The starting design was a 93-residue minibinder against a Rieske domain-containing protein from Actinomycetes.

Target sequence: MTRHVIGKLDEFPDETRRVVDIDGVEIAVFNVGGAFHAMRNACPHKGASLCTLPPTGMMLESAPDVYEWGRDGEIVRCPWHGYEFNLSDGKSVIAPKLKLRARVYNIDIEGEEVALYV

Starting binder sequence: QVELLDDRRLRVRIKLDDGKEITLNVTFRKPLKPGNTLYLVIRKIDGEGKVYEIRIKDGKAEIAPAKKPPKSFRLVAYFIDPSGYLVEIYRNQ

Predicted structure:
């Protein structure tokens, strides 16, 4: 893995969504409540931009006629086909048996800089 | 009927046209503060529906009929009831 400084911390406030290009690879960078996440800006299904929509929540298991919605800010939704992936590890939440997984990268705050490892 | 359970949790009880009552419990990442507004839309999937404005006032939520959500509001939660209803919740960014 190669370290890339993508900017200073104050350039990425809460709710930042930004695409960076590292050696021809588009990587979506998210700041959600101070937690940084990076994933390839391509849905593993058909290549839609995963940076298109802000991180969202999902429907949770519940009793009949009671609907629970939570995990707000933890889910990335594909804009074309509605696949949902965990922002933290890229695993699909709807079809885990298909092993459909978005590519994630390590990203850390290092001093006053944001560092991405590709 | 609408109830603010805490600054991040909203409960909405909806009576559908067939008399069925459903409950939505929505947990937000960002707290709801006094003065914040949400929109609730209840409609058939292919049709028009009813729109309500939910205003947050000091630990309480108040609901009133409204027109469609402003374009600055985002859909943050929705579900489809097996009876063919779509329920949507919009929140200001």
């Amino acid at each position: 893995m190669t370290r890339h400084v993508i900017g200073k911390l104050d350039e990425f406030p809460d709710e930042t969504r930004r695409v960076v290009d590292i050696d021809g690879v588009e990587i979506a960078v998210f700041n959600v409540g101070g937690a940084f996440h990076a994933m390839r800006n391509a849905c593993p299904h058909k290549g839609a931009s995963l940076c298109t929509l802000p991180p969202t929540g999902m429907m949770l298991e519940s009793a009949p006629d009671v609907y629970e919605w939570g995990r707000d800010g933890e889910i990335v939704r594909c804009p074309w086909h509605g696949y949902e992936f965990n922002l933290s590890d890229g695993k699909s939440v709807i079809a885990p048996k298909l092993k459909l997984r978005a590519r994630v990268y390590n990203i850390d705050i290092e001093g006053e800089e944001v560092a991405l490892y590709v | 009927q609408v109830e603010l359970l805490d600054d991040r949790r909203l409960r909405v009880r909806i009576k559908l046209d067939d008399g069925k009552e459903i409950t939505l419990n929505v947990t937000f990442r960002k707290p709801l503060k006094p003065g914040n507004t949400l929109y609730l839309v209840i409609r058939k999937i292919d049709g028009e529906g009813k729109v309500y404005e939910i205003r947050i006032k000091d630990g309480k939520a108040e609901i009133a009929p409204a027109k469609k959500p402003p374009k600055s509001f985002r859909l943050v939660a929705y579900f489809i009831d097996p009876s063919g209803y779509l329920v949507e919740i919009y929140r200001n960014q």

All structures and shifts in binding described here were computed, and none was checked by experiment.

The binder's third strand lay alongside the target, with Thr23, Asn25 and Thr27 forming backbone hydrogen bonds to the stretch from target Asp65 to Trp69. Binder Ile22, Leu24 and Phe79 rested against target Tyr67, and binder Val26 and Ala77 against target Trp69. In the loop beyond that strand, binder Arg29 and Lys30 reached an acidic patch formed by target Asp14, Glu15 and Asp72. Each mutant was built on the working design, meaning the best so far, and all changes were to the binder.

## Mutant 1

The Lys20→Leu, Thr23→Ser, Phe28→Met and Arg29→Met mutant was predicted to engage the target far less strongly than the starting design. No reliable bound arrangement emerged. Leucine and methionine could not replace the salt bridges from Lys20 to target Asp65 and from Arg29 to target Asp14 and Glu15, a plausible cause.

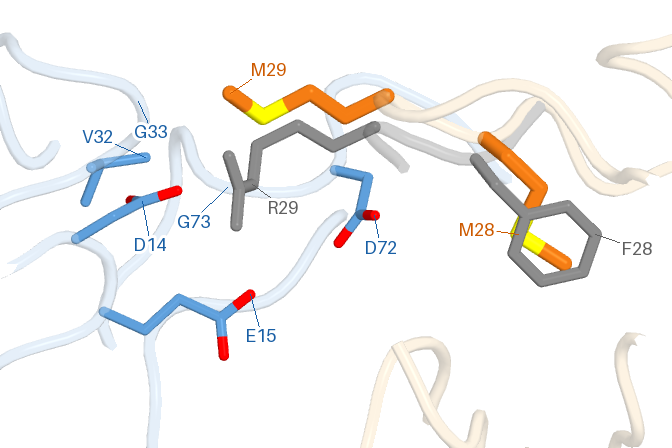
Arg29→Met and Phe28→Met are shown with old side chains in gray, new ones in orange, and target residues including Asp14, Glu15 and Asp72 in blue. Dashes in these pictures mark polar contacts in a single prediction; the discussion ignores those that don't recur across predictions.

## Mutant 2

With Thr27→Tyr, Phe28→Arg, Lys30→Tyr and Phe79→Ile introduced, predicted affinity fell sharply. The binder's placement became uncertain. The changes removed the charge that paired with target Glu15 and the ring that lay against target Met59 and Tyr67, and either loss may have mattered.

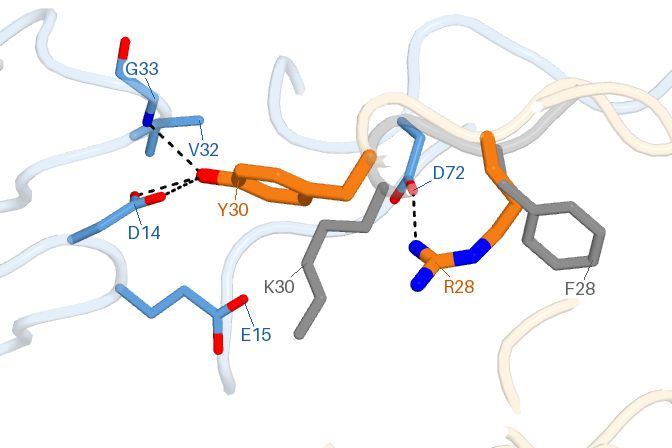
Lys30→Tyr and Phe28→Arg appear with target Asp14, Glu15 and Asp72.

## Mutant 3

Carrying Lys20→Arg and Arg29→Glu, the binder was modelled as binding far less readily. It had no dependable position on the target. Since position 20 kept its charge, the likelier culprit was the reversal at 29, which would set a carboxylate among target Asp14, Glu15 and Asp72.

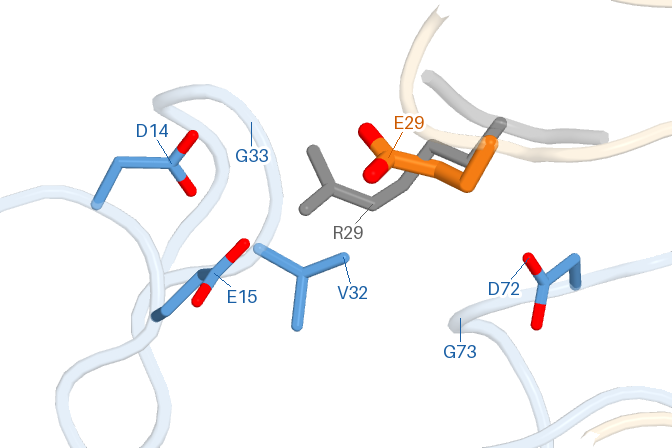
Arg29→Glu is drawn with target Asp14, Glu15, Val32 and Asp72.

## Mutant 4

Under Glu21→Lys, Ile22→Leu, Arg29→Gln and Phe79→Ala, interaction with the target was predicted to be strongly disfavoured. The complex could not be modelled with confidence. Glutamine lacked Arg29's charge, and alanine was probably too short to cover target Met59 and Tyr67 as Phe79 had.

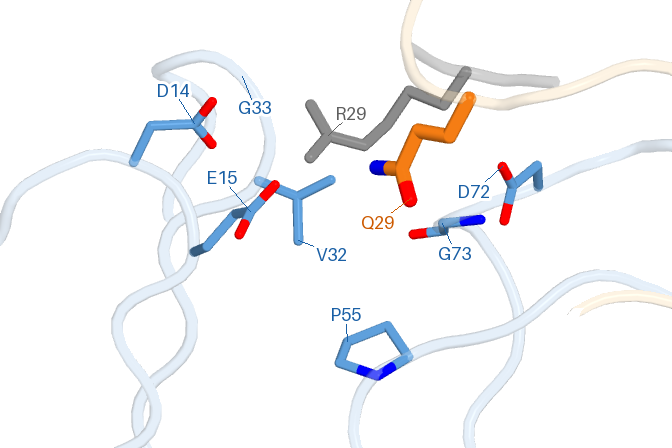
Arg29→Gln is overlaid on the working design's pose, with target Asp14, Glu15 and Asp72.

## Mutant 5

Following Lys20→His, Thr27→Phe, Arg74→Met and Asp81→Tyr, the complex showed severely impaired binding in the prediction. No trustworthy structure was available to explain why. Arg74 and Asp81 had sat near like charges, target Arg17 and Asp65 respectively, but any relief was apparently outweighed. Possible costs included disturbing Asp81's hydrogen bond to target Tyr67 or Thr27's backbone pairing with target Trp69.

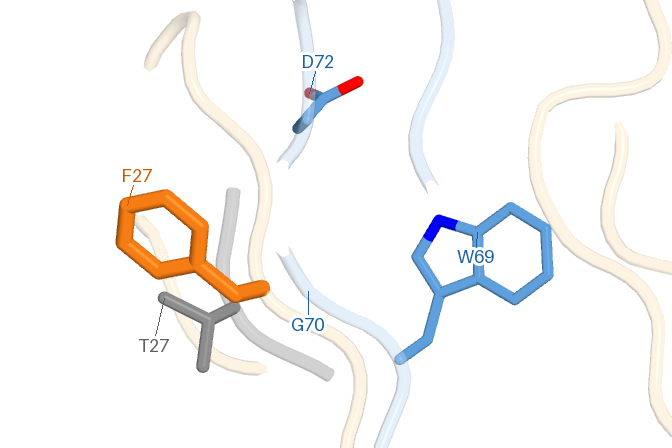
Thr27→Phe is shown with target Trp69, Gly70 and Asp72.

## Mutant 6

The Ile22→Val and Lys30→Glu mutant was computed to engage the target less strongly than the working design, still the starting sequence. Val22 kept contact with target Tyr67 but no longer reached target Asp65. At position 30, a salt bridge to target Glu15 gave way to a negative charge near target Asp14 and Glu15, suggesting repulsion.

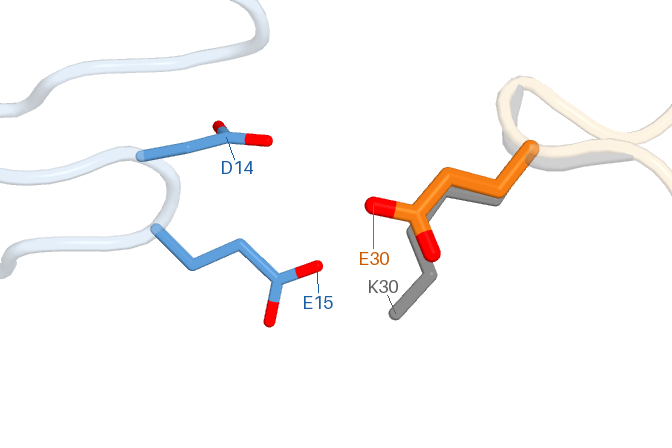
Lys30→Glu appears with target Asp14 and Glu15.

## Mutant 7

With Asn25→Leu and Arg74→His introduced, predicted affinity held about steady, and neither change was kept. Leu25 preserved the backbone pairing and traded a hydrogen bond to target Glu68 for packing against target Val66. His74 avoided the arginine's closeness to target Arg17 but gave up contact with target Pro54. Gains and losses may have cancelled.

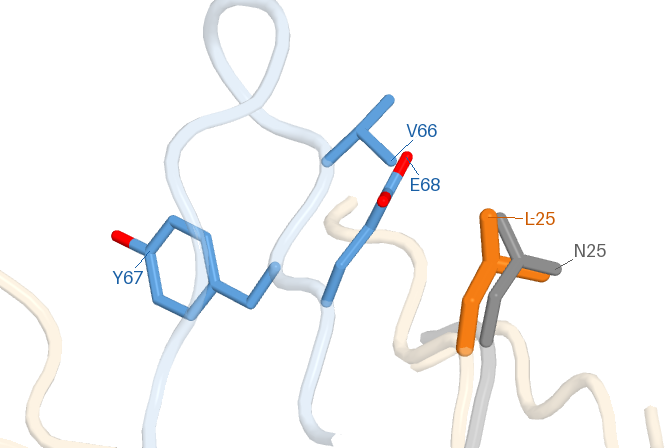
Asn25→Leu is drawn with target Val66, Tyr67 and Glu68.

## Mutant 8

Given Val26→Ala and Ile80→Arg, the binder was expected to bind more readily, and it became the working design. Ala26 only grazed target Trp69, where valine had packed, while binder Phe28 now settled against that ring. The smaller side chain may have made room for this. Position 80 went from marginal contact with target Tyr67 to no stable contact, though an indirect contribution remained possible.

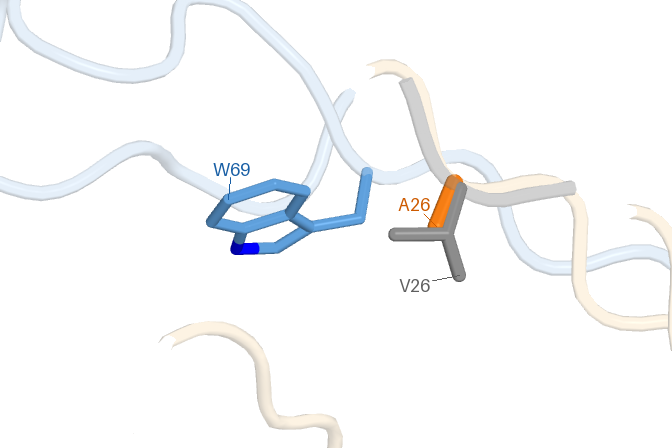
Val26→Ala is shown with target Trp69.

## Mutant 9

Under Thr23→Lys, Asn25→Leu, Lys30→Arg and Ala77→Lys, the modelled interaction was heavily disfavoured. The binder could not be placed reliably. Leu25 had been tolerated earlier and Arg30 conserved the charge, so suspicion fell on the lysines, especially at 77, where a long, charged side chain replaced a methyl group against target Trp69.

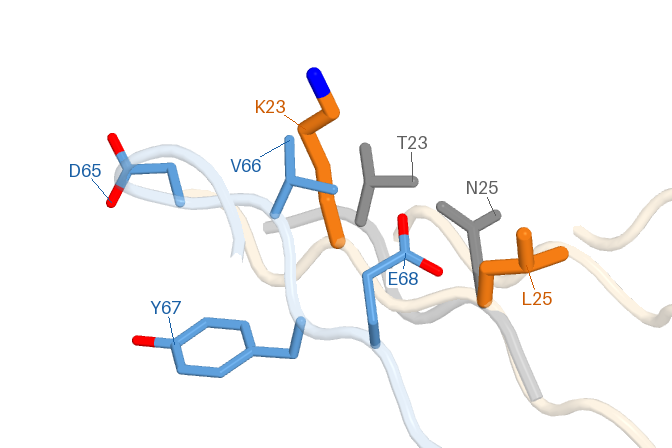
Asn25→Leu and Thr23→Lys are overlaid on the working design's pose, with target Asp65 to Glu68.

## Mutant 10

Following Lys15→Glu, Thr23→Met, Tyr78→Gln and Pro82→Lys, the complex showed improved predicted binding, and all four changes were carried forward. The contacts did not explain the gain. Met23 kept the backbone bonds to target Asp65 and Tyr67, binder position 15 stayed off the interface, and position 82 stayed at its fringe. Gln78 lost tyrosine's hydrogen bonds to target Arg77 and Glu84, and binder Lys20 lost its salt bridge.

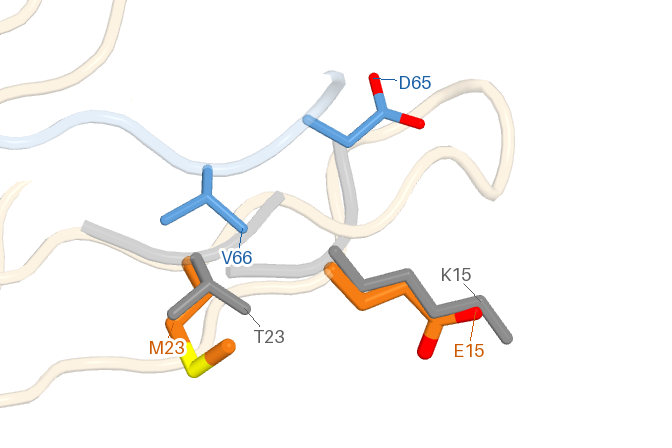
Binder Thr23→Met and Lys15→Glu appear with target Asp65 and Val66.

## Mutant 11

The Glu21→Pro and Met23→Asn mutant was predicted to engage the target more strongly than the working design, and replaced it. Pro21 gave up a faint contact with target Asp65, and removing an acid there may have eased repulsion. Asn23 lost the backbone bond to target Asp65, kept that to target Tyr67 and leaned on target Val66. Binder Val87 also joined the packing around target Tyr67. Neither change could be credited alone.

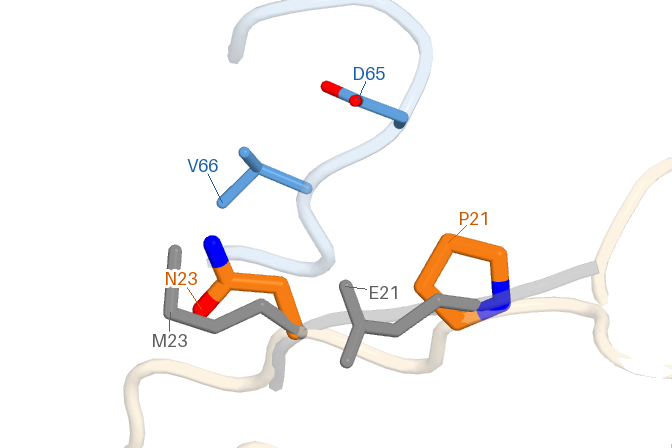
Met23→Asn and Glu21→Pro are drawn with target Asp65 and Val66.

## Mutant 12

With Lys30→Leu and Arg74→Lys introduced, computed affinity fell. In the working design, both Lys30 and Arg74 formed salt bridges to target Glu15. Leu30 merely brushed that residue, and Lys74 made no lasting contact despite its charge, so weaker attraction was a likely cause. Binder Val76 also lost its backbone hydrogen bond to target Thr56.

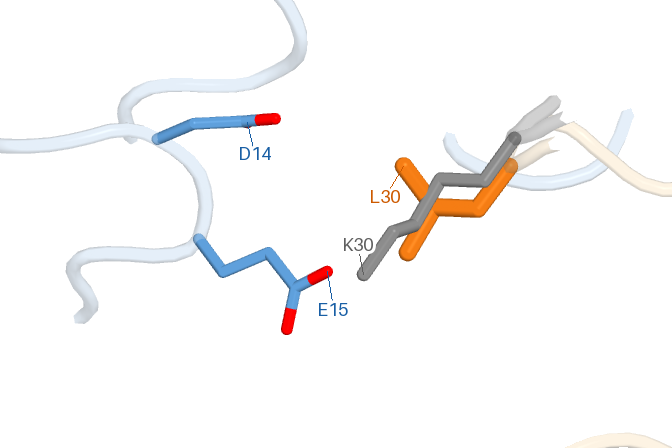
Lys30→Leu is shown with target Asp14 and Glu15.

## Mutant 13

Bearing Ala26→Lys and Lys30→Ile, the binder was predicted to bind far less readily. No convincing complex was found. Isoleucine could not form a salt bridge to target Glu15, but the mutant with Leu30 had suffered less, which hinted that lysine beside target Trp69 added a penalty of its own.

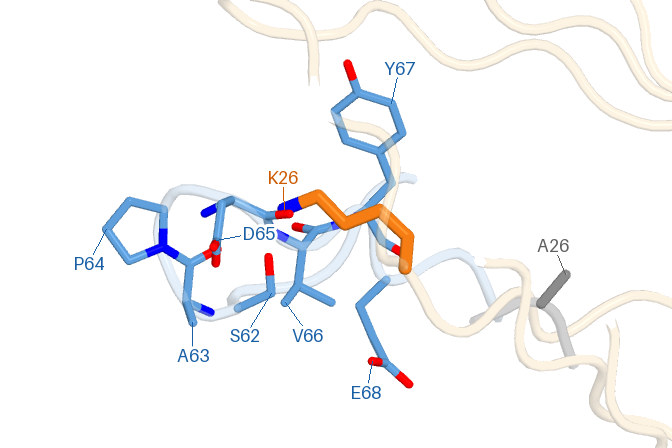
Ala26→Lys is overlaid on the working design's pose, with target Ser62 to Glu68.

## Mutant 14

Under Asn23→Phe, Phe28→Arg, Lys30→Tyr and Val76→Met, interaction was computed to be strongly disfavoured. New contacts did form: Arg28 paired with target Asp72, Tyr30 hydrogen-bonded to target Asp14 and Gly33, and Met76 lay against target Trp69. Phe23 maintained the strand pairing. However, Phe28's packing against target Trp69 disappeared, as did the salt bridges of both Arg29 and Lys30, and these losses probably counted for more.

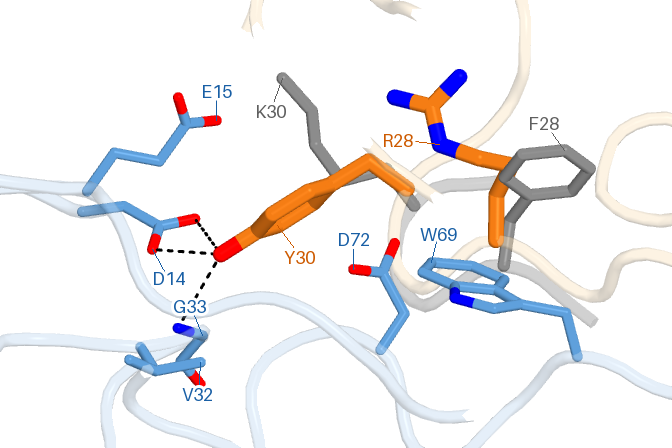
Lys30→Tyr and Phe28→Arg appear with target Asp14, Glu15, Trp69 and Asp72.

## Mutant 15

Following Leu24→Gln and Arg29→Gln, the complex showed greatly impaired predicted binding. Its geometry was left in doubt. The pair removed a hydrophobic partner of target Tyr67 and a positive charge at the acidic patch, presumably weakening both regions at once.

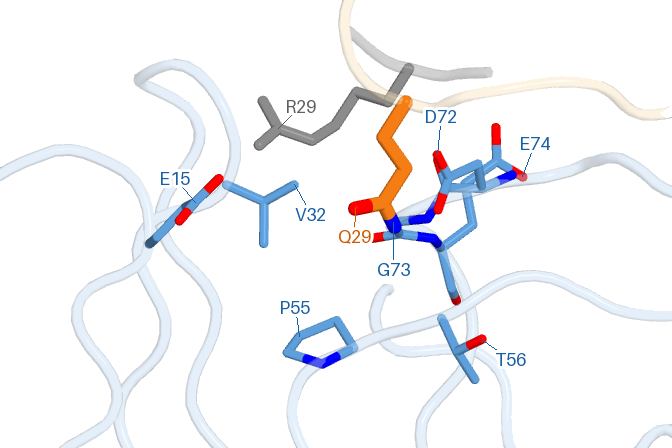
Arg29→Gln is overlaid on the working design's pose, with target Glu15, Val32 and Asp72.

## Mutant 16

The Ile22→Leu, Leu24→Ala, Arg29→Gln and Gln93→Arg mutant was modelled as engaging the target far less strongly than the working design. Leu22 still rested on target Tyr67, but Ala24 scarcely reached it, and binder Asp81's hydrogen bond and Val87's packing there were lost. Gln29 retained contact with target Val32 and Asp72 without arginine's salt bridges. A new bridge from Arg93 to target Glu15 evidently did not compensate.

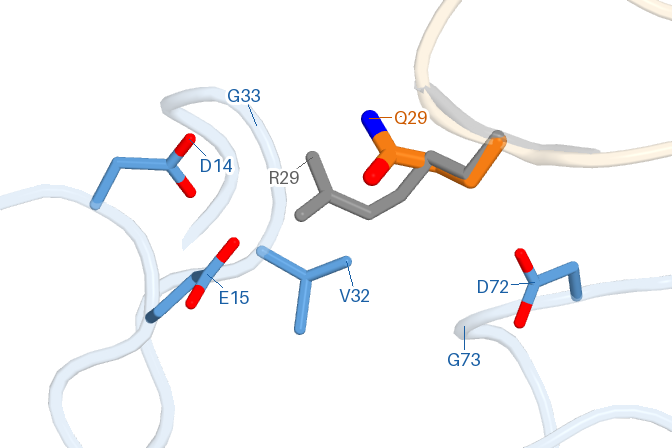
Arg29→Gln is drawn with target Asp14, Glu15, Val32 and Asp72.

## Mutant 17

With Leu24→Ile and Phe79→Trp introduced, predicted affinity stayed roughly level, and the working design was retained. Ile24 still met target Tyr67, and Trp79 covered target Met59, Tyr67 and Trp69 as phenylalanine had. Binder Asn23 gained a hydrogen bond to the backbone of target Asp65, while binder Val87 lost its packing. Both changed sites seemed to accept similar hydrophobic side chains.

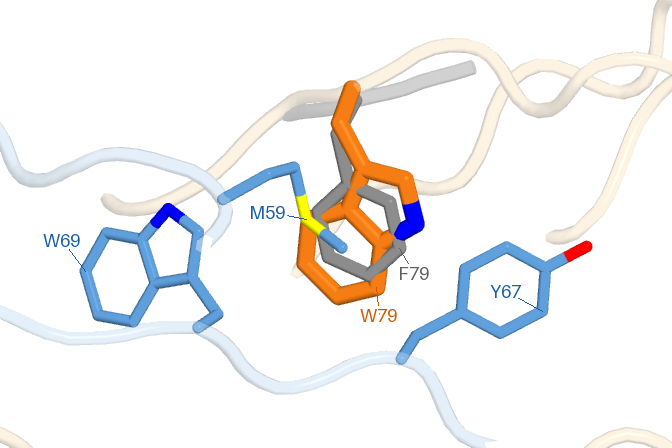
Phe79→Trp is shown with target Met59, Tyr67 and Trp69.

## The final design

The best design was mutant 11, whose predicted binding was far better than that of the start. It carried Lys15→Glu, Glu21→Pro, Thr23→Asn (by way of methionine), Val26→Ala, Tyr78→Gln, Ile80→Arg and Pro82→Lys.

Final binder sequence: QVELLDDRRLRVRIELDDGKPINLNATFRKPLKPGNTLYLVIRKIDGEGKVYEIRIKDGKAEIAPAKKPPKSFRLVAQFRDKSGYLVEIYRNQ

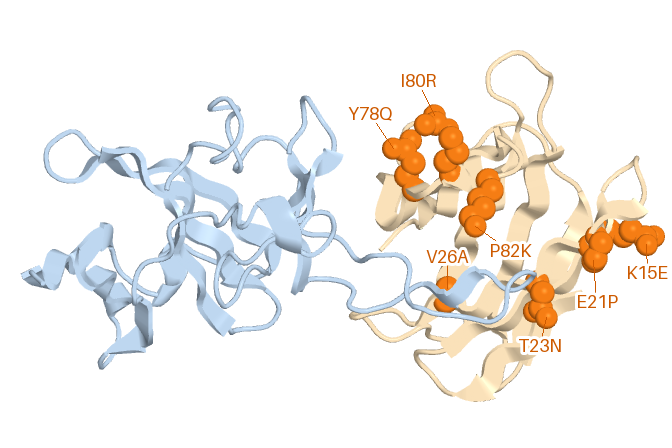
The final complex is shown with the target in pale blue, the binder in pale orange, and side chains that differ from the start as orange spheres.

## What the target wanted

The predictions favoured a binder strand whose backbone paired with target Tyr67 and Trp69 through positions 23, 25 and 27. Side chains had some freedom here: threonine, methionine or asparagine served at 23, and asparagine or leucine at 25. Threonine stayed at 27, where aromatic replacements appeared only in much poorer mutants.

Around those target rings, the models favoured hydrophobic cover: aliphatic side chains at binder positions 22 and 24, phenylalanine at 28, phenylalanine or tryptophan at 79, and alanine at 26 and 77. Binder Asp81 and Val87 completed the surroundings of target Tyr67. At the acidic patch they favoured positive charge, with binder Arg29 bridging target Asp14 and Glu15, supported by binder Lys30 and Arg74.

Because changes always came in groups, the cautions were inferences. Every mutant that replaced Arg29 fared far worse, and every one that replaced Lys30 lost ground. The predictions also argued against lysine at 26 or 77, a small or polar residue at 24, and loss of the aromatic ring at 28 or 79.